Mutating a nanobody against a Marinimicrobia imine deaminase

The binder covered a patch of helices and neighbouring loops on the reactive intermediate/imine deaminase of a Marinimicrobia bacterium. This surface mixed hydrophobic side chains with charged ones, many of them acidic. The binder was a 123-residue nanobody, numbered sequentially along its chain rather than by an antibody scheme.

Target sequence: MKIIKTKKSPKAIGTYSQGIAVEGCVFTSGQIGMDPDTGMLIQDNLKDEIGQIFINLENILIEGGSNLDSIIKLNIYMVDLGDFDILNSVMAELLNVENLPARSTVEVSRLPKDANIEIDAIGKIV

Starting nanobody: QVQLQESGGGLVQAGSSLRLACAATGSISSLYRVGWYRQAPGKQRGMVAIIYSDGNTQYADSVKGRFTISRDNAKNTVYLQMNSLKPEDTATYYCHALNLGPSSSSGSNFAYWGQGTQVTVSS

Modelled complex:
Amino acid sequence: MKIIKTKKSPKAIGTYSQGIAVEGCVFTSGQIGMDPDTGMLIQDNLKDEIGQIFINLENILIEGGSNLDSIIKLNIYMVDLGDFDILNSVMAELLNVENLPARSTVEVSRLPKDANIEIDAIGKIV
Amino acid sequence: QVQLQESGGGLVQAGSSLRLACAATGSISSLYRVGWYRQAPGKQRGMVAIIYSDGNTQYADSVKGRFTISRDNAKNTVYLQMNSLKPEDTATYYCHALNLGPSSSSGSNFAYWGQGTQVTVSS
């Protein structure tokens, strides 16, 4: 088991690791649309918020030897499922549509720092 | 908008080398990642090599040690040096870029694909 740390994603500020590599997989923590350099949460444009989430996810995945193309599972938490079409449009641009991961998407009452979306991923080590 | 143009494909004998080039409009150093993907007829499109904005690289197992991805910021171009080519490397090779970050927020796409260049390796 390897603990993953990278400066290219928001640092862990609580009782969690950014990611864990074990048994040929990388498990990420839940990522919100926070810029790791500025510490600011992107909230003024949902597409950009989702884009930043995937930057944060891929940088954790890369550090563990995976990448976006090797994701096998996504867990998605949204405060408003009405945003589903925007989420799907961004994901269709970013993921390999010929090899899509397994996915759960649920509505939640509230997310850290009042984010609109949080995502965690499991990626296969390549 | 980012536009990608591949070049350098062709028909070669097994054991030969080729160098593919992907020229981009705008600055390639501002792109989150640029990579090469390939697709043979009847196969899924698969990753070959990726170079990230920080210079980190990843390769498919089937090309490790034979292929090298590199970036030339002065020429605004990403290269794929393909050595010791095998018939199983025959495919259409596509350049792919992810433009992620604040500059992509104005309704711009995140992902961009080139039109592809054919590489055929005869035995």

All structures, and every verdict on whether binding rose, fell or held, came from computation rather than measurement. Each mutant was built on and compared with the reference, the best design up to that point. Mutations always refer to the nanobody.

1. Leu100Ile and Phe110Lys were made together in CDR3. Leu100 had rested on target Ile55 and Leu94, while Phe110 had spread across target Lys47, Gly51, Val90, Glu93 and Leu94. The mutant behaved as an improved binder in the prediction and became the reference. Ile100 kept leucine's contacts and added target Gly51, whereas Lys110 only grazed target Glu93. The nanobody's Asn109 now met target Val90 and the Lys47 backbone, suggesting that the loop had resettled on the surface vacated by phenylalanine. Neither mutation could be credited alone.

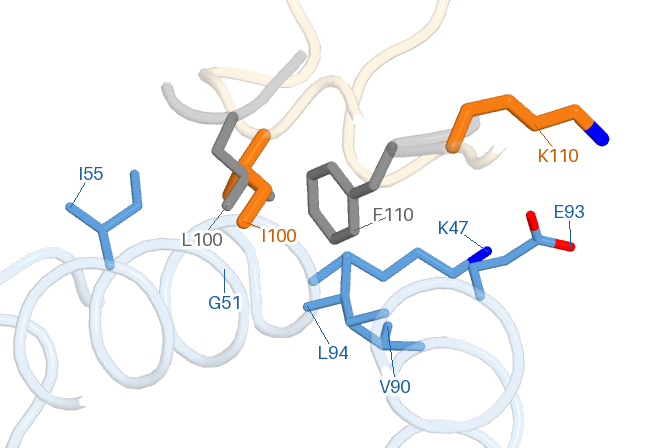
Leu100Ile and Phe110Lys near target Ile55, Glu93 and Leu94, with old side chains gray, new ones orange and target residues blue. In every panel, a dashed line is a polar contact in that particular model; the text follows the consensus of the predictions, so the two can differ.

2. Asn109Tyr replaced the CDR3 residue that hydrogen-bonded to the target's Lys47 backbone and touched its Val90. Against the reference, predicted binding was judged far worse. No reliable docking arrangement emerged, so new contacts could not be read. The large ring may simply not have fitted.

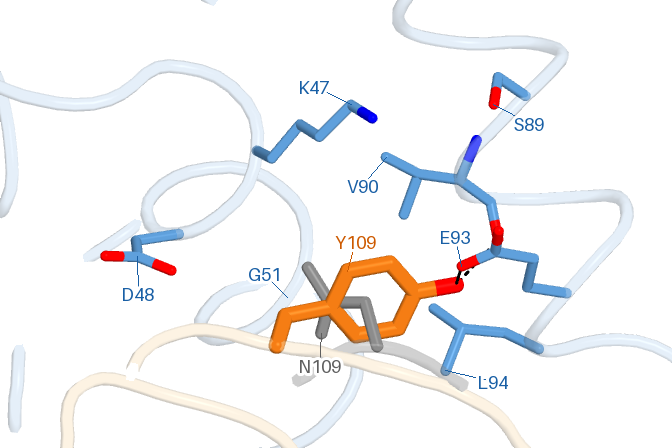
Asn109Tyr with target Lys47, Val90 and Leu94.

3. Gly101Tyr added a ring at a CDR3 position that had only brushed target Asp48. Binding was expected to be worse than the reference's. Tyr101 reached target Ile55, and the nanobody's Lys110 and Ala111 gained contacts with target Glu93, but its Asn109 left target Val90. The loop may have needed glycine's flexibility more than extra contact.

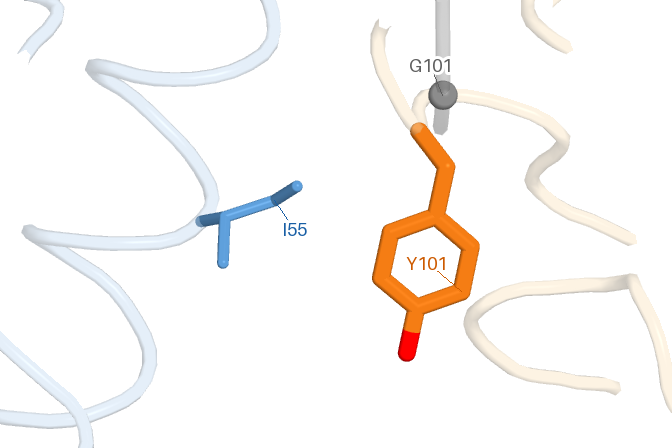
Gly101Tyr beside target Ile55.

4. Leu98Ile altered a CDR3 side chain lying against target Leu94. The computed effect on binding was strongly unfavorable. Ile98 still touched that leucine, so the contacts did not explain the loss. Branching closer to the backbone may have disturbed the base of the loop.

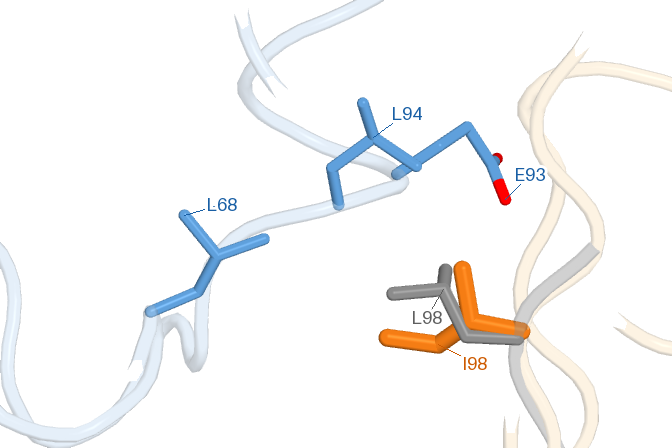
Leu98Ile with target Leu68, Glu93 and Leu94.

5. Gln58His changed a CDR2 residue that hydrogen-bonded to the target's Ser66 backbone and to its Asn67. The mutant was modelled as a weaker binder. His58 turned to target Ile62 and Glu63, and the pose shifted. New contacts formed, but the nanobody's Tyr32 lost target Glu58 and its Arg33 lost a salt bridge to target Asp69. The ring probably could not reproduce glutamine's bonding geometry.

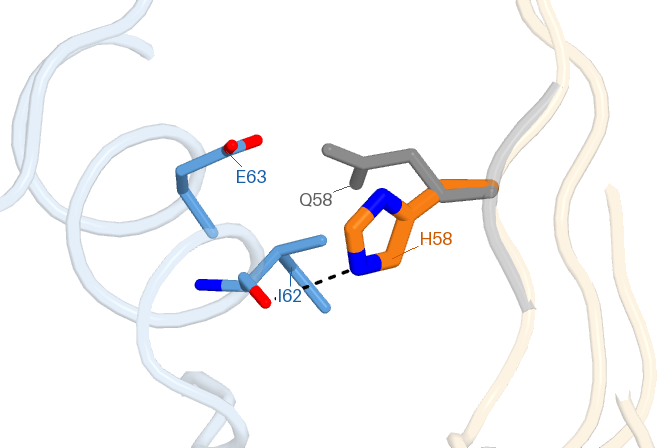
Gln58His near target Ile62 and Glu63, with the old binder laid onto the new pose.

6. Tyr32Phe in CDR1 was paired with Asn56Ile in CDR2. Tyr32 had leaned on target Ile55 and Glu58, hydrogen-bonding to the latter, and Asn56 had hardly reached target Ile62. Predicted binding was judged much poorer than the reference's. Phe32 kept the packing but had no hydroxyl for the bond, and Ile56 settled against target Ile62. The pose moved, and the nanobody's Asn109 lost its contacts. The missing hydroxyl was a plausible cause, though it was not tested alone.

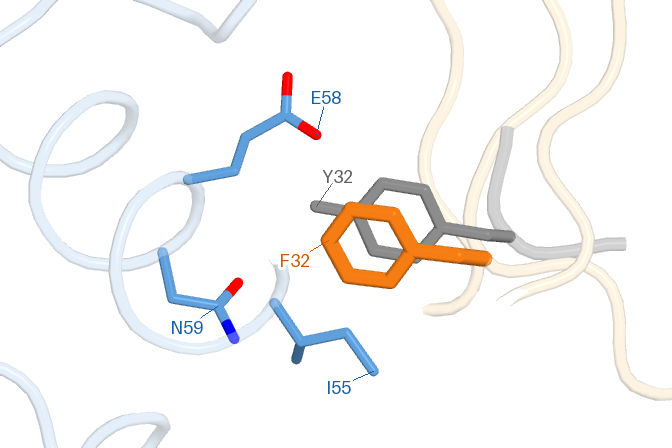
Tyr32Phe with target Ile55, Glu58 and Asn59.

7. Gln58Asn and Asn109Leu changed the residues bonded, respectively, to target Ser66 and Asn67 and to the target's Lys47 backbone. Computed binding fell far below the reference's, and no dependable pose was found. A shorter amide at 58 may have fallen short of its partners, or leucine may have fitted poorly at 109.

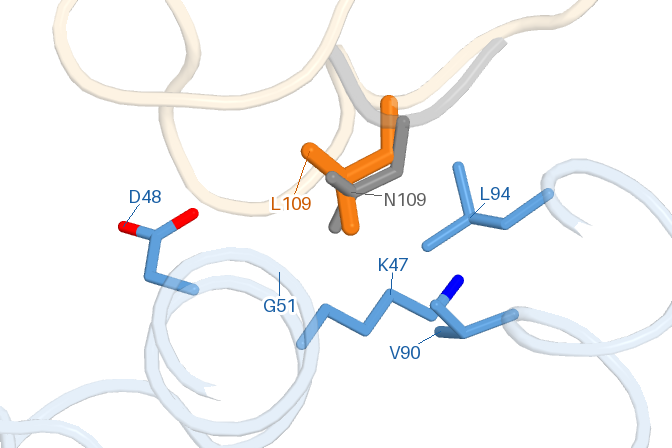
Asn109Leu near target Lys47, Val90 and Leu94, with the mutant laid onto the earlier design's pose.

8. Gln58Glu swapped the amide that engaged target Ser66 and Asn67 for a carboxylate of similar size. The predicted effect was highly unfavorable, and the complex could not be placed with confidence. Glutamate cannot donate a hydrogen bond to a backbone carbonyl, and it brought negative charge to an already acidic surface. Both probably counted against it.

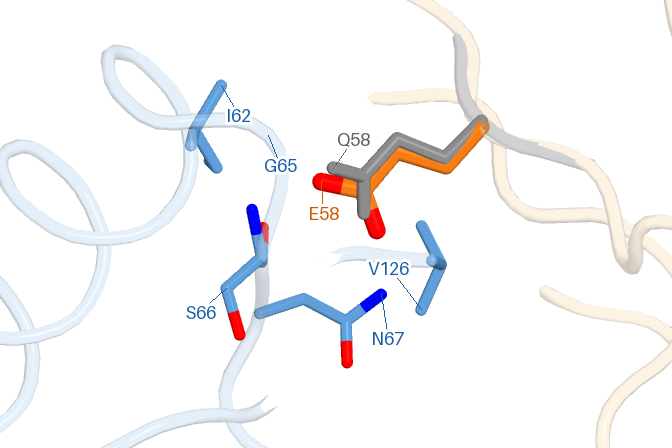
Gln58Glu near target Gly65, Ser66 and Asn67, with the mutant laid onto the earlier design's pose.

9. Ile50Met and Tyr52Leu both lay in CDR2. Ile50 had skimmed target Asn67 and Asp69, while Tyr52 had pressed on target Glu58 and Ile62 and hydrogen-bonded to the glutamate. The mutant behaved as a severely compromised binder in the model. Met50 gained contact with target Asn67, and Leu52 kept target Ile62 but lost Glu58. That loss may have mattered, although methionine's share was unknown.

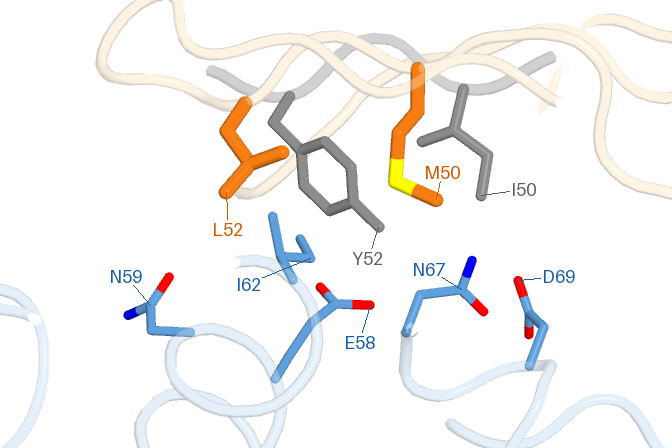
Ile50Met and Tyr52Leu with target Glu58, Ile62, Asn67 and Asp69.

10. Asn109Pro gave up the asparagine that bonded to the target's Lys47 backbone and touched its Val90. Predicted binding was judged better, and this mutant became the reference. Pro109 nestled against target Lys47, Val90 and Leu94, and the nanobody's Lys110 formed a salt bridge with target Glu93. A compact nonpolar ring probably suited a spot where tyrosine had fared badly, and it may also have stiffened the loop in a useful shape.

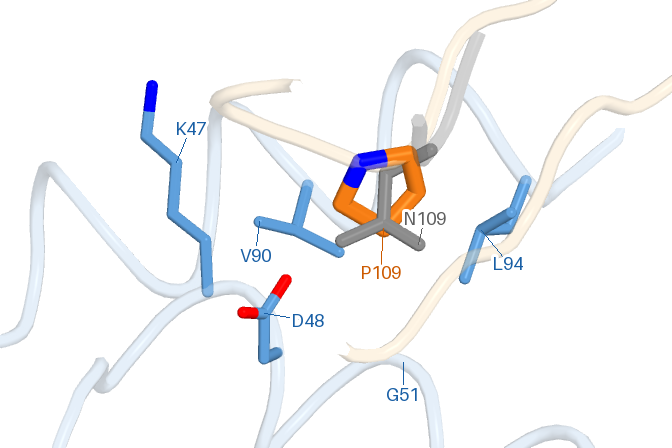
Asn109Pro with target Lys47, Val90 and Leu94.

11. Ile50Val in CDR2 came with Gly107Leu in CDR3. Ile50 had lightly touched target Asn67 and Asp69, and Gly107 had no consistent partner. Binding was predicted to be far worse than the reference's. The nanobody adopted a different pose, with Val50 just reaching target Asn45 and Asp48 and Leu107 still unpartnered. Either mutation might have changed the nanobody's own shape, but the contacts offered no clear cause.

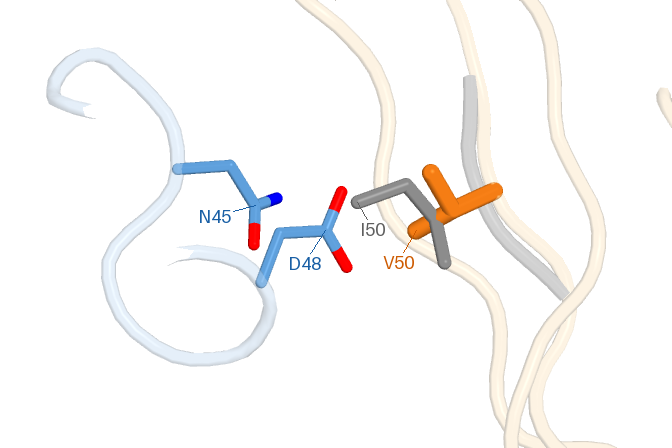
Ile50Val near target Asn45 and Asp48, with the old binder laid onto the new pose.

12. Tyr52His put a smaller ring at the CDR2 position that bonded to target Glu58 and lay against both it and Ile62. The modelled effect was strongly unfavorable. His52 kept the hydrogen bond but lost the packing. Leucine had earlier kept only some packing and no bond, so the position seemed to need both.

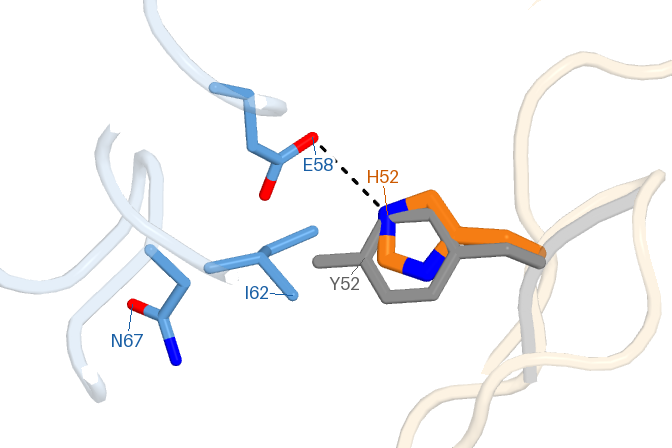
Tyr52His with target Glu58, Ile62 and Asn67.

13. Tyr32Arg was combined with Ile100Leu, which restored the starting residue. Tyr32 had contacted target Ile55 and Glu58, and Ile100 target Gly51, Ile55 and Leu94. The mutant was predicted to be a much weaker binder. Arg32 made a salt bridge to target Glu58 and a hydrogen bond to Asn59, while Leu100 traded target Gly51 for Phe54. The nanobody's Tyr52 lost its bond to target Glu58, perhaps displaced by arginine, though the two mutations' effects could not be separated.

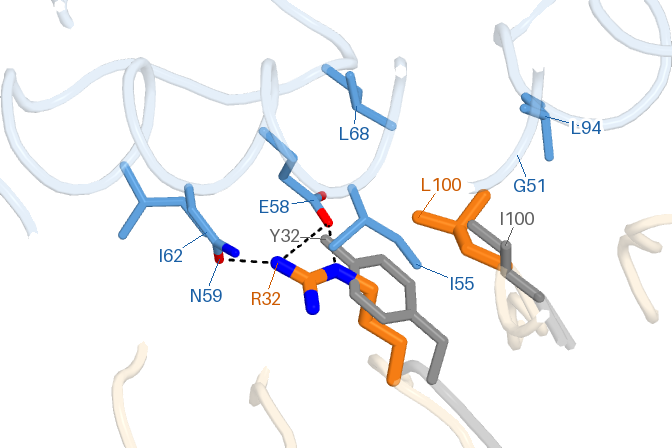
Tyr32Arg and Ile100Leu with target Gly51, Ile55, Glu58, Asn59 and Leu94.

14. Ser104Thr added a methyl group to a CDR3 residue that only grazed target Asn45. Predicted binding was judged about equivalent, and the reference was kept. Thr104 made no lasting contact, as might be expected at a position on the fringe of the interface.

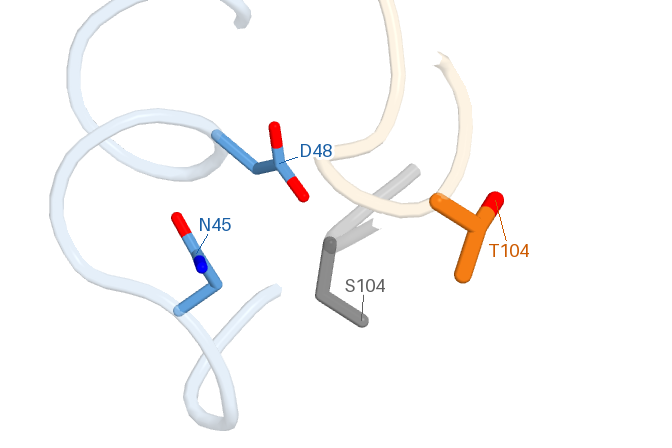
Ser104Thr near target Asn45 and Asp48.

15. Gly101Ser and Ala111Leu enlarged two CDR3 residues. Gly101 had brushed target Asp48, while Ala111 had sat against target Glu93 and bonded to it through the backbone. Expected binding was far worse than the reference's, with no trustworthy pose. Serine may have restricted the loop, or leucine may have crowded the target's glutamate.

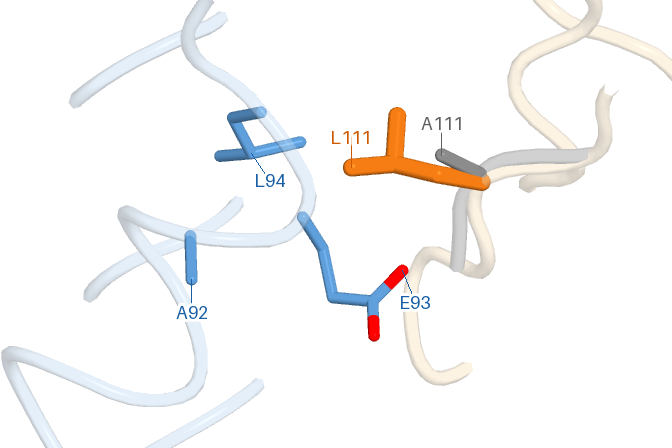
Ala111Leu near target Ala92, Glu93 and Leu94, with the mutant laid onto the earlier design's pose.

The best design overall was mutant 10, carrying Leu100Ile, Phe110Lys and Asn109Pro. It was predicted to bind far better than the starting nanobody, and its interface was modelled with confidence.

Final nanobody: QVQLQESGGGLVQAGSSLRLACAATGSISSLYRVGWYRQAPGKQRGMVAIIYSDGNTQYADSVKGRFTISRDNAKNTVYLQMNSLKPEDTATYYCHALNIGPSSSSGSPKAYWGQGTQVTVSS

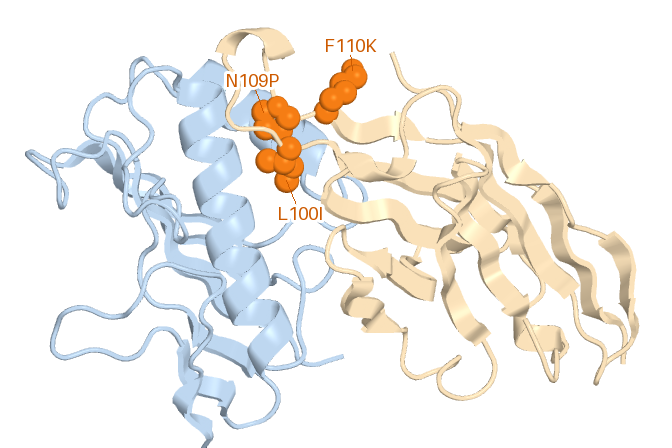
The final complex, with the target pale blue, the binder pale orange and side chains that differ from the start as orange spheres.

On the hydrophobic patch formed by target Gly51, Ile55, Val90 and Leu94, the predictions favored closely fitting nonpolar side chains from CDR3: leucine at 98, isoleucine at 100 and proline at 109. Beside them, the nanobody's Lys110 and Ala111 engaged target Glu93.

On the polar side, they favored tyrosines at nanobody positions 32 and 52, each able to pack and to hydrogen-bond to target Glu58, and glutamine at 58 for target Ser66 and Asn67. Several nanobody contacts were retained but never tested by mutation: Arg33 with target Glu58 and Asp69, Tyr37 with target Asp69, Asp54 with target Lys8, and Gln44 and Arg45 with the target's Glu98 backbone.

The predictions argued against a large ring at nanobody position 109, isoleucine at 98, histidine or an acid at 58, and a smaller side chain at 52. Every mutant that replaced the nanobody's Tyr32, Ile50, Gly101, Gly107 or Ala111 also fared worse, though mostly in pairs that left the cause open. An added contact seldom appeared to repay disturbing the existing ones.